Changing a nanobody against a Nocardia DUF6968 protein

The target was a DUF6968 domain-containing protein from Nocardia.

Target sequence: MVPTACSLALADLHASRHRVAGMTTWELGEPVATRELRKGENSVTVVFGKPQQAEGGGYYCPVRVDGIEADPTTRAIFGMDSVQALIEAMSFAGRVLEATGEYTFEGGPDLGFPRG

Starting nanobody, numbered sequentially along the chain: QWQLVESGGGLVQAGGSLRLSCTASGRPLGTYIVGWYRQTAGNEREWVAFIFPSDYTKYADSVKGRFTISRDNAKNTVYLQMNSLKPEDTAVYYCARLEDGSSPFSGDAYWGQGTPVTVSS

In silico complex, binder last:
Amino acid sequence: MVPTACSLALADLHASRHRVAGMTTWELGEPVATRELRKGENSVTVVFGKPQQAEGGGYYCPVRVDGIEADPTTRAIFGMDSVQALIEAMSFAGRVLEATGEYTFEGGPDLGFPRG
Amino acid sequence: QWQLVESGGGLVQAGGSLRLSCTASGRPLGTYIVGWYRQTAGNEREWVAFIFPSDYTKYADSVKGRFTISRDNAKNTVYLQMNSLKPEDTAVYYCARLEDGSSPFSGDAYWGQGTPVTVSS
Repeated sequence: MVPTACSLALADLHASRHRVAGMTTWELGEPVATRELRKGENSVTVVFGKPQQAEGGGYYCPVRVDGIEADPTTRAIFGMDSVQALIEAMSFAGRVLEATGEYTFEGGPDLGFPRG
Repeated sequence: QWQLVESGGGLVQAGGSLRLSCTASGRPLGTYIVGWYRQTAGNEREWVAFIFPSDYTKYADSVKGRFTISRDNAKNTVYLQMNSLKPEDTAVYYCARLEDGSSPFSGDAYWGQGTPVTVSS
């Protein structure tokens, strides 16, 4: 089973997040970058939101994967500054999606995200 | 219910080494920030080291150059290698998996039970 943004652990409602039926959802906010992938014949889009200040310092970058589930969950990936949060969110997407072996980017298995 | 289990603590002479392990059951560690923290009696828990999903690491100044955090995702385990131990490193060491959007300095986390480390002079 692929660990994706939709399998997020939930947190209390603070800042740019909401609690619904015992689940906390993060808002994507303003989209700043996307990447289109394929899962077989299906289109899958990875969307990165604008990094936002985290409670207690640093930043988080929202990231969501559209086209797998009807109601995808947004993950909020922490970094020490806004650049690191963006890089960490991209690395997260790459690690999670490449681990499945189910996705291609430009016809190949390298999804083009930073690896670390 | 899933758990974080720390191990590897104990009694060691100053100048010695220990390797702590933190293994998760039921939930992945590799896509979250995982940190090591420590606490002495009567004091607040302080951060020691954390490792990002990208394998970027950060250390408290008091341990930099002596401690190394690392990860083995196949074993769902994070390690803290502690070298050149000092009596001041005596504490209960905790592993924590940070929740999304949380800062490792003050955010929400899922905590292990702790493993005591005593460094004798």

All structures and effects on binding described here were computed, and none was measured in a laboratory.

The first mutant, T31K/D100S/S102V, was predicted to fall far short of the starting design, which remained the template. In the template, binder T31 in CDR1 lay against target F92 and V96, while D100 in CDR3 formed a salt bridge with target R75 and a hydrogen bond to the A76 backbone. Binder S102 only grazed target F78. The mutant could not be placed reliably, perhaps because it lacked the acidic side chain, but the three changes could not be separated.

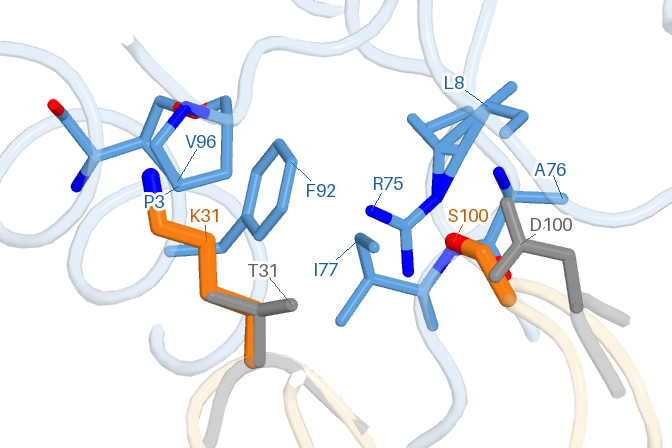
D100S and T31K near target R75, A76, F92 and V96, overlaid on the template's pose, with old side chains gray, new ones orange and target residues blue. Throughout, dashed lines are the polar contacts of just the one model drawn; only those that persist from model to model count as bonds in the text.

According to the prediction, S103P bound the target far worse than the template. The CDR3 serine had rested against target F78, and no dependable binding position emerged with proline. Proline restricts the backbone and removes its amide hydrogen, which this template's loop may have accommodated poorly.

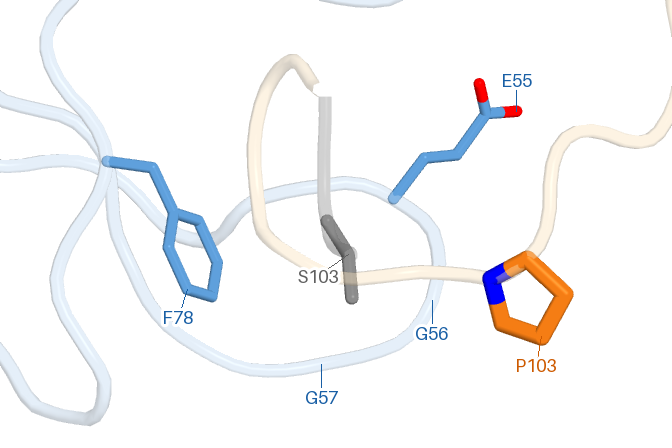
S103P overlaid on the template's pose, near target G56, G57 and F78.

With S103N, the target was expected to be held far more weakly. Again the complex was too uncertain to read contacts from. Asparagine is polar like serine, so polarity alone was apparently insufficient beside target F78.

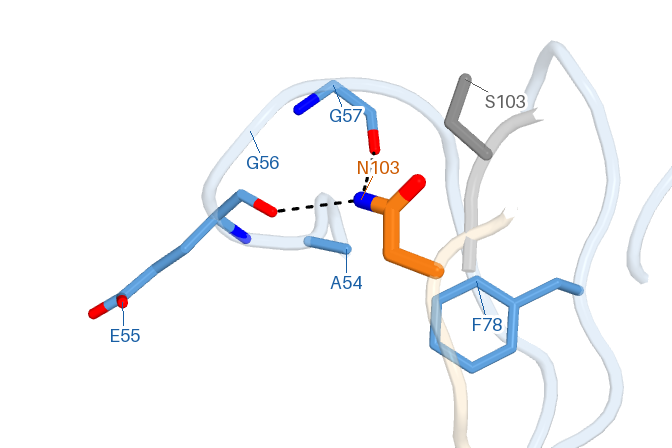
S103N with target E55, G56, G57 and F78.

D100E was assessed next, and the modelled binder greatly underperformed the template. Besides making its salt bridge and hydrogen bond, the aspartate had fitted against target W26, R75 and A76. Glutamate kept the charge and added just one methylene, yet gave no trustworthy pose, suggesting that the reach of the carboxylate mattered.

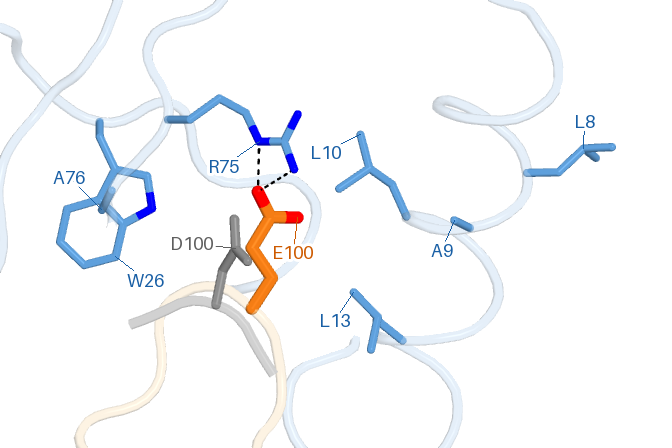
D100E with target W26, R75 and A76.

By the prediction, F52Y bound about as well as the template, and it was not kept. The CDR2 phenylalanine had contacted target F78, M80 and E88, whereas tyrosine, in a shifted pose, met Q84 and E88. Binder S54 gained a backbone hydrogen bond with target G116, so gains and losses may have cancelled.

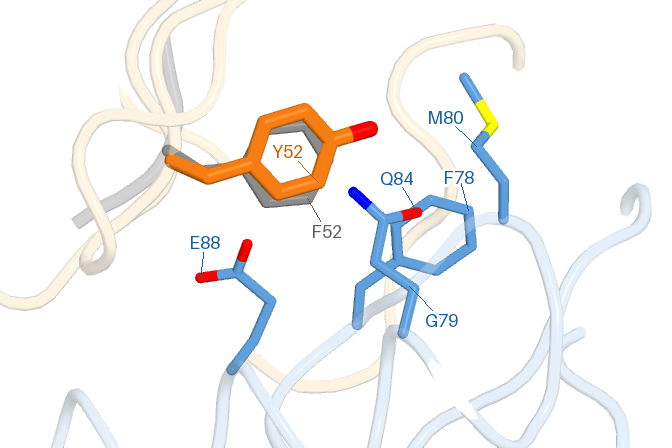
F52Y with target F78, M80, Q84 and E88.

With F52L, the target was predicted to be held more tightly, and this mutant became the template. Of the ring's target partners, leucine kept only E88. As the pose shifted, binder F50 reached target M80, and binder S103 hydrogen-bonded to the target G57 backbone. Meanwhile, binder S54 lost its backbone hydrogen bond to target E88, D55 its salt bridge with target R95, and Y56 its packing against target Q84. A nonaromatic side chain may have let the loops settle better, though this mixed exchange did not clearly explain the gain.

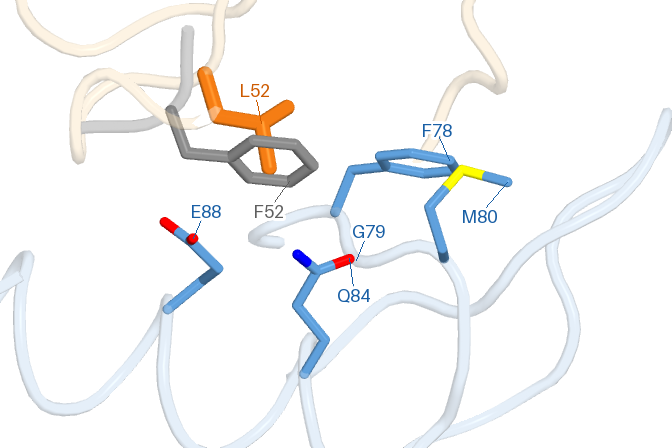
F52L with target F78, M80, Q84 and E88.

When T31I/P53I/S103P was assessed, it outperformed the template in the prediction, and all three changes were carried forward. Binder I31 kept the backbone hydrogen bond to target R75 and the contact with F92, and regained V96. Binder P53 had only brushed target R95, but I53 nestled against I77, S91 and F92, with backbone hydrogen bonds to E88 and R95. Binder P103 traded serine's hydrogen bonds to target G56 and G57 for contact with F78, while staying against G56.

The pose moved again, restoring the bonds that binder S54 and D55 had lost and bringing L52 against target Q84, while binder F105 left target M80. The isoleucines plausibly helped by covering the hydrophobic patch around target F92, although no change was isolated. S103P, so damaging in the starting design, was at least tolerated in this company.

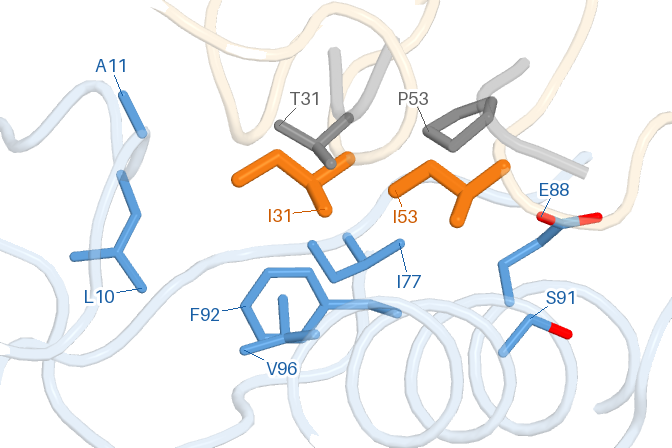
T31I and P53I with target I77, S91, F92 and V96.

According to the prediction, R97N bound worse than the new template. The arginine at the base of CDR3 had only skimmed target A9, and asparagine found no consistent partner. The pose shifted and binder Y32 came away from target R75, so R97 may have acted indirectly by supporting the loops.

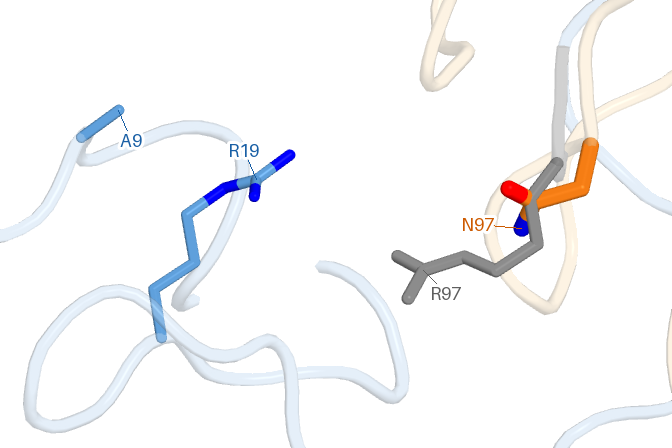
R97N with target A9 and R19.

With I53K, the expected hold on the target was far weaker, and no reliable complex emerged. The isoleucine had sat among target I77, S91 and F92. Lysine would bring a positive charge into that largely nonpolar spot, close to target R95, which probably made it a poor fit.

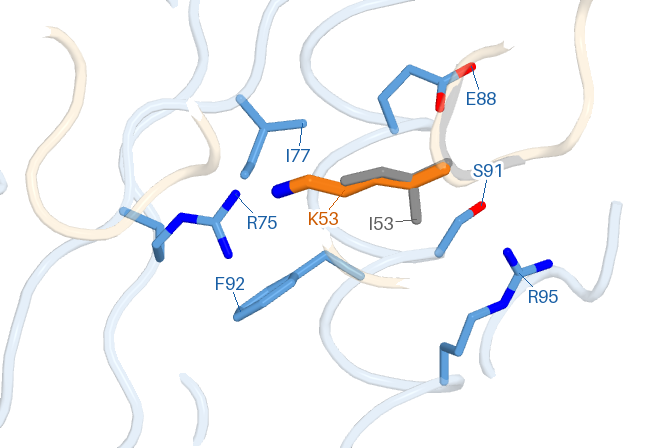
I53K overlaid on the template's pose, near target I77, S91, F92 and R95.

R27Y/Y56N/G101W was assessed and computed to perform far below the template. Binder position 27 had no stable contact before or after, and position 56 stayed at the fringe of target Q84 and E88. Binder G101, however, had shared a backbone hydrogen bond with target A76, whereas tryptophan made no lasting contact and the nanobody sat in a different pose. Losing the glycine was a likely cause, though not one this mutant could establish.

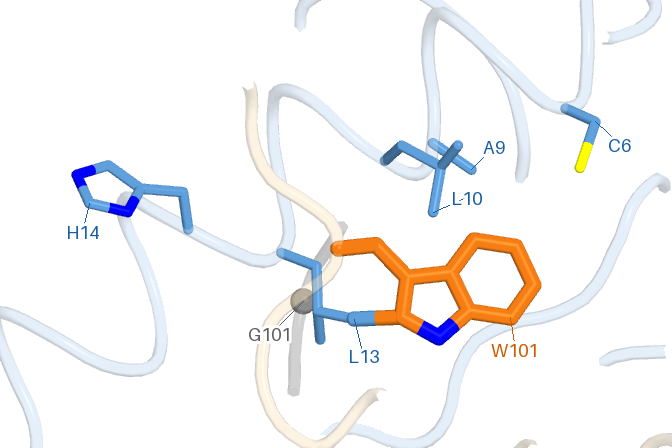
G101W near target A9, L10 and L13, with the template overlaid on the mutant's pose.

In the prediction, Y56F bound much like the template, so tyrosine stayed. Both rings made only glancing contact with target Q84 and E88, suggesting that the hydroxyl contributed little.

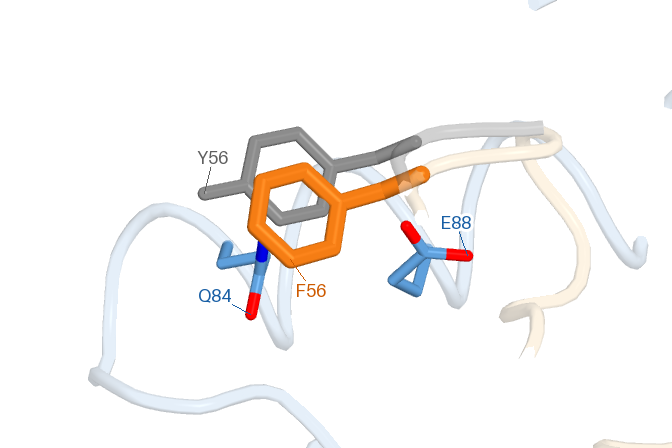
Y56F with target Q84 and E88.

With G101F, the target was predicted to be held far more weakly. Phenylalanine reached target F78, G79 and M80 in a shifted pose, but the backbone bond to A76 disappeared. Binder I33, I53 and K58 also lost target F78, I77 and M80, respectively. New contacts, including a salt bridge from binder R27 to target D12, did not compensate. Taken with the tryptophan mutant, this suggested that glycine's small size let CDR3 lie close to the target strand.

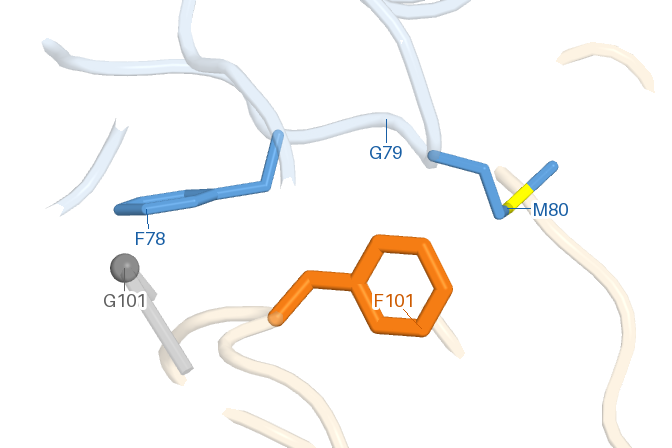
G101F near target F78, G79 and M80, with the template overlaid on the mutant's pose.

On assessment, Y32F roughly matched the template's predicted performance and was not adopted. Either CDR1 ring lay against target R75, so that contact apparently did not need the hydroxyl.

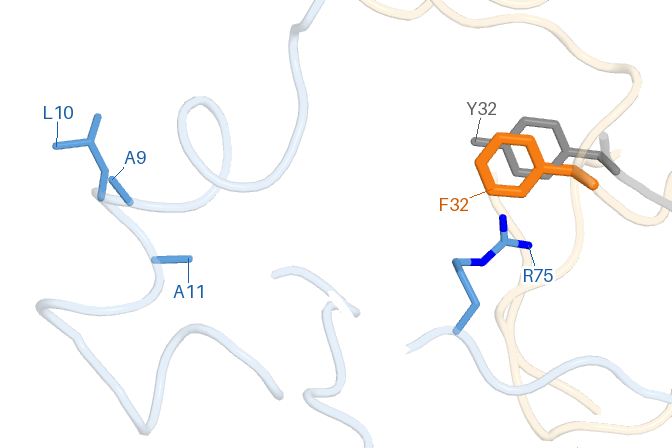
Y32F with target A9, L10, A11 and R75.

According to the prediction, F105W bound better than the template, and it became the new one. The CDR3 phenylalanine had by then no persistent target contact. With a shift in pose, tryptophan spread across target G57, F78 and M80 and hydrogen-bonded to the G56 backbone. An indole offers both a broad nonpolar face and an NH donor, which likely suited a hydrophobic surface bordered by a glycine-rich turn.

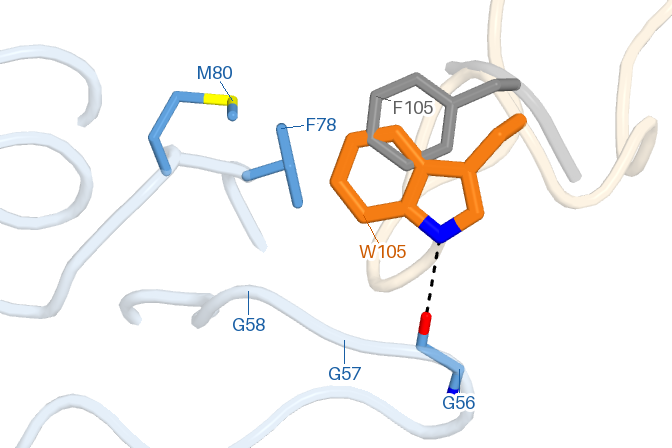
F105W with target G56, G57, F78 and M80.

With D55N, the target was expected to be held about equally tightly, and the template stood. The salt bridge to target R95 gave way to marginal contact with R95 and G116, while binder I31 gained packing against that arginine. Either the bridge was worth little or the new contact offset its loss.

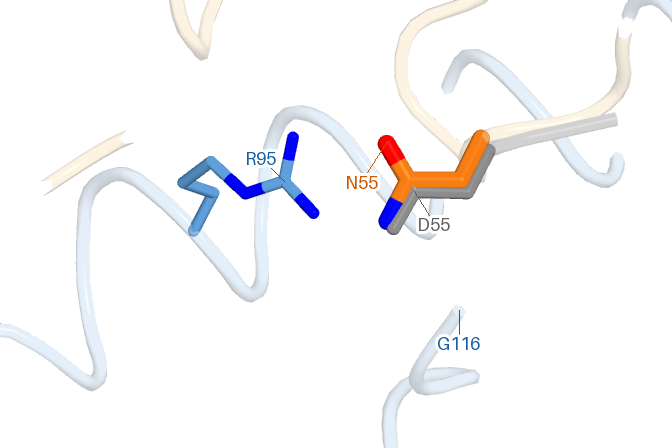
D55N with target R95 and G116.

L52M was assessed, and the modelled binder performed like the template, which kept leucine. Methionine retained target Q84 and E88 and added F78 without evident benefit. Both flexible, nonaromatic side chains seemed to fit.

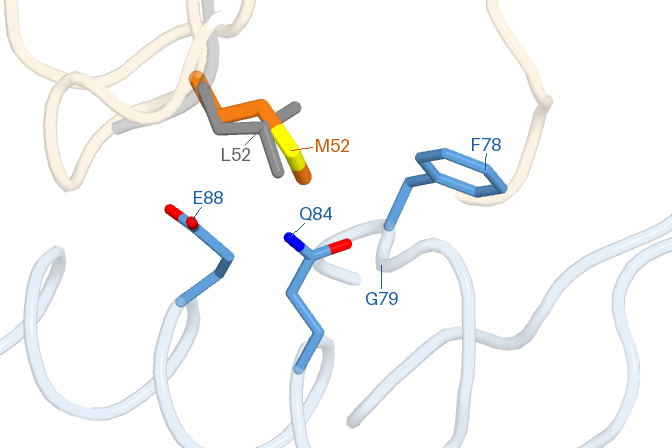
L52M with target F78, Q84 and E88.

The prediction had I31R/D55N/L98F binding worse than the template. Binder R31 still lay against target F92 and V96 but lost the backbone hydrogen bond to R75, and binder Y32 also parted from that residue. Binder N55 again lacked the salt bridge, and position 98 made no regular contact in either form. Since D55N alone had been neutral, suspicion fell on placing an arginine near target R75 and R95, although an indirect effect of L98F remained possible.

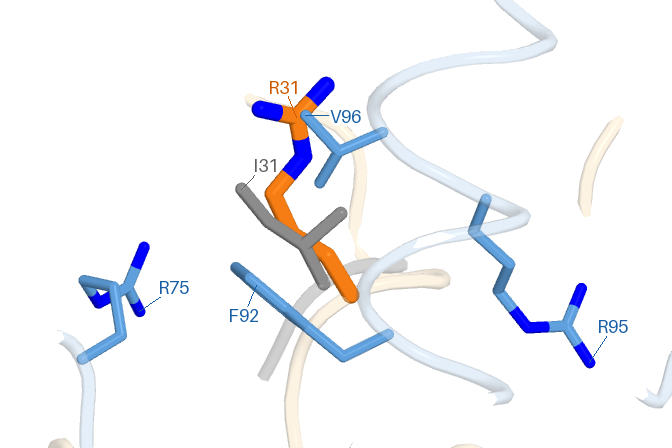
I31R with target R75, F92, R95 and V96.

With D100R, the computed hold on the target was weaker. The salt bridge with target R75 was replaced by two positive charges close together. In a shifted pose, the new arginine found target I77 and F92 and a backbone hydrogen bond with F78, but binder I31 and Y32 lost their interactions with target R75, and binder I53 lost target I77. Charge repulsion plausibly drove the rearrangement.

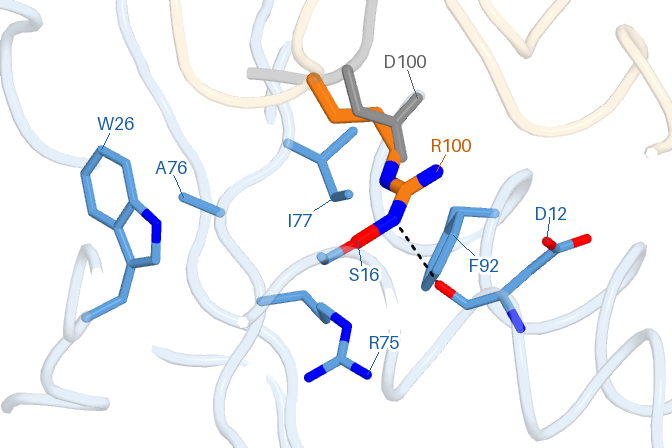
D100R with target W26, R75, A76, I77 and F92.

The best design overall carried T31I/F52L/P53I/S103P/F105W. It was predicted to bind far better than the starting nanobody, with a confidently modelled interface.

Final sequence: QWQLVESGGGLVQAGGSLRLSCTASGRPLGIYIVGWYRQTAGNEREWVAFILISDYTKYADSVKGRFTISRDNAKNTVYLQMNSLKPEDTAVYYCARLEDGSPPWSGDAYWGQGTPVTVSS

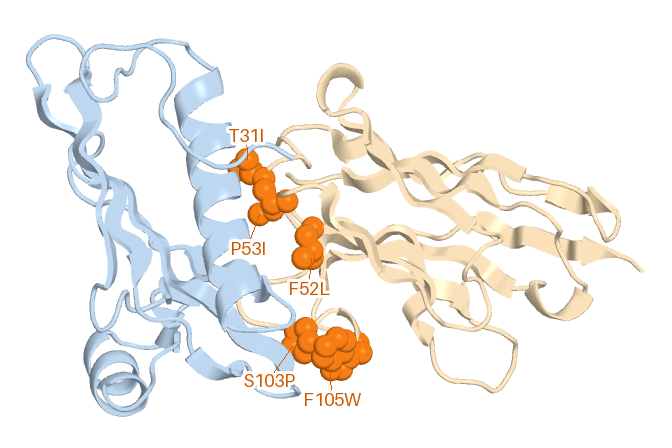
The final complex, with the target pale blue, the binder pale orange and the side chains that differ from the start as orange spheres.

For this target, the predictions favored hydrophobic coverage of two patches. Isoleucines at binder positions 31 and 53 covered target I77, F92 and V96, while binder I33, F50, K58, P103, P104 and W105 gathered around target F78 and M80. Tryptophan was preferred to phenylalanine at 105, and leucine or methionine suited position 52, beside target Q84 and E88. The favored polar anchors were aspartate at 100, paired with target R75, and glycine at 101, bonded to the target A76 backbone. Binder S54 also hydrogen-bonded to target E88, and R97 was better retained despite its minimal contact.

The predictions were largely indifferent to the hydroxyls of binder Y32 and Y56 and the charge of D55. They disfavored lengthening or reversing the charged side chain at 100, bulky rings at 101, lysine at 53 and, less certainly, a positive charge at 31. Position 103 depended on context: asparagine and proline were both strongly disfavored in the starting design, and proline was accepted only alongside changes in CDR1 and CDR2.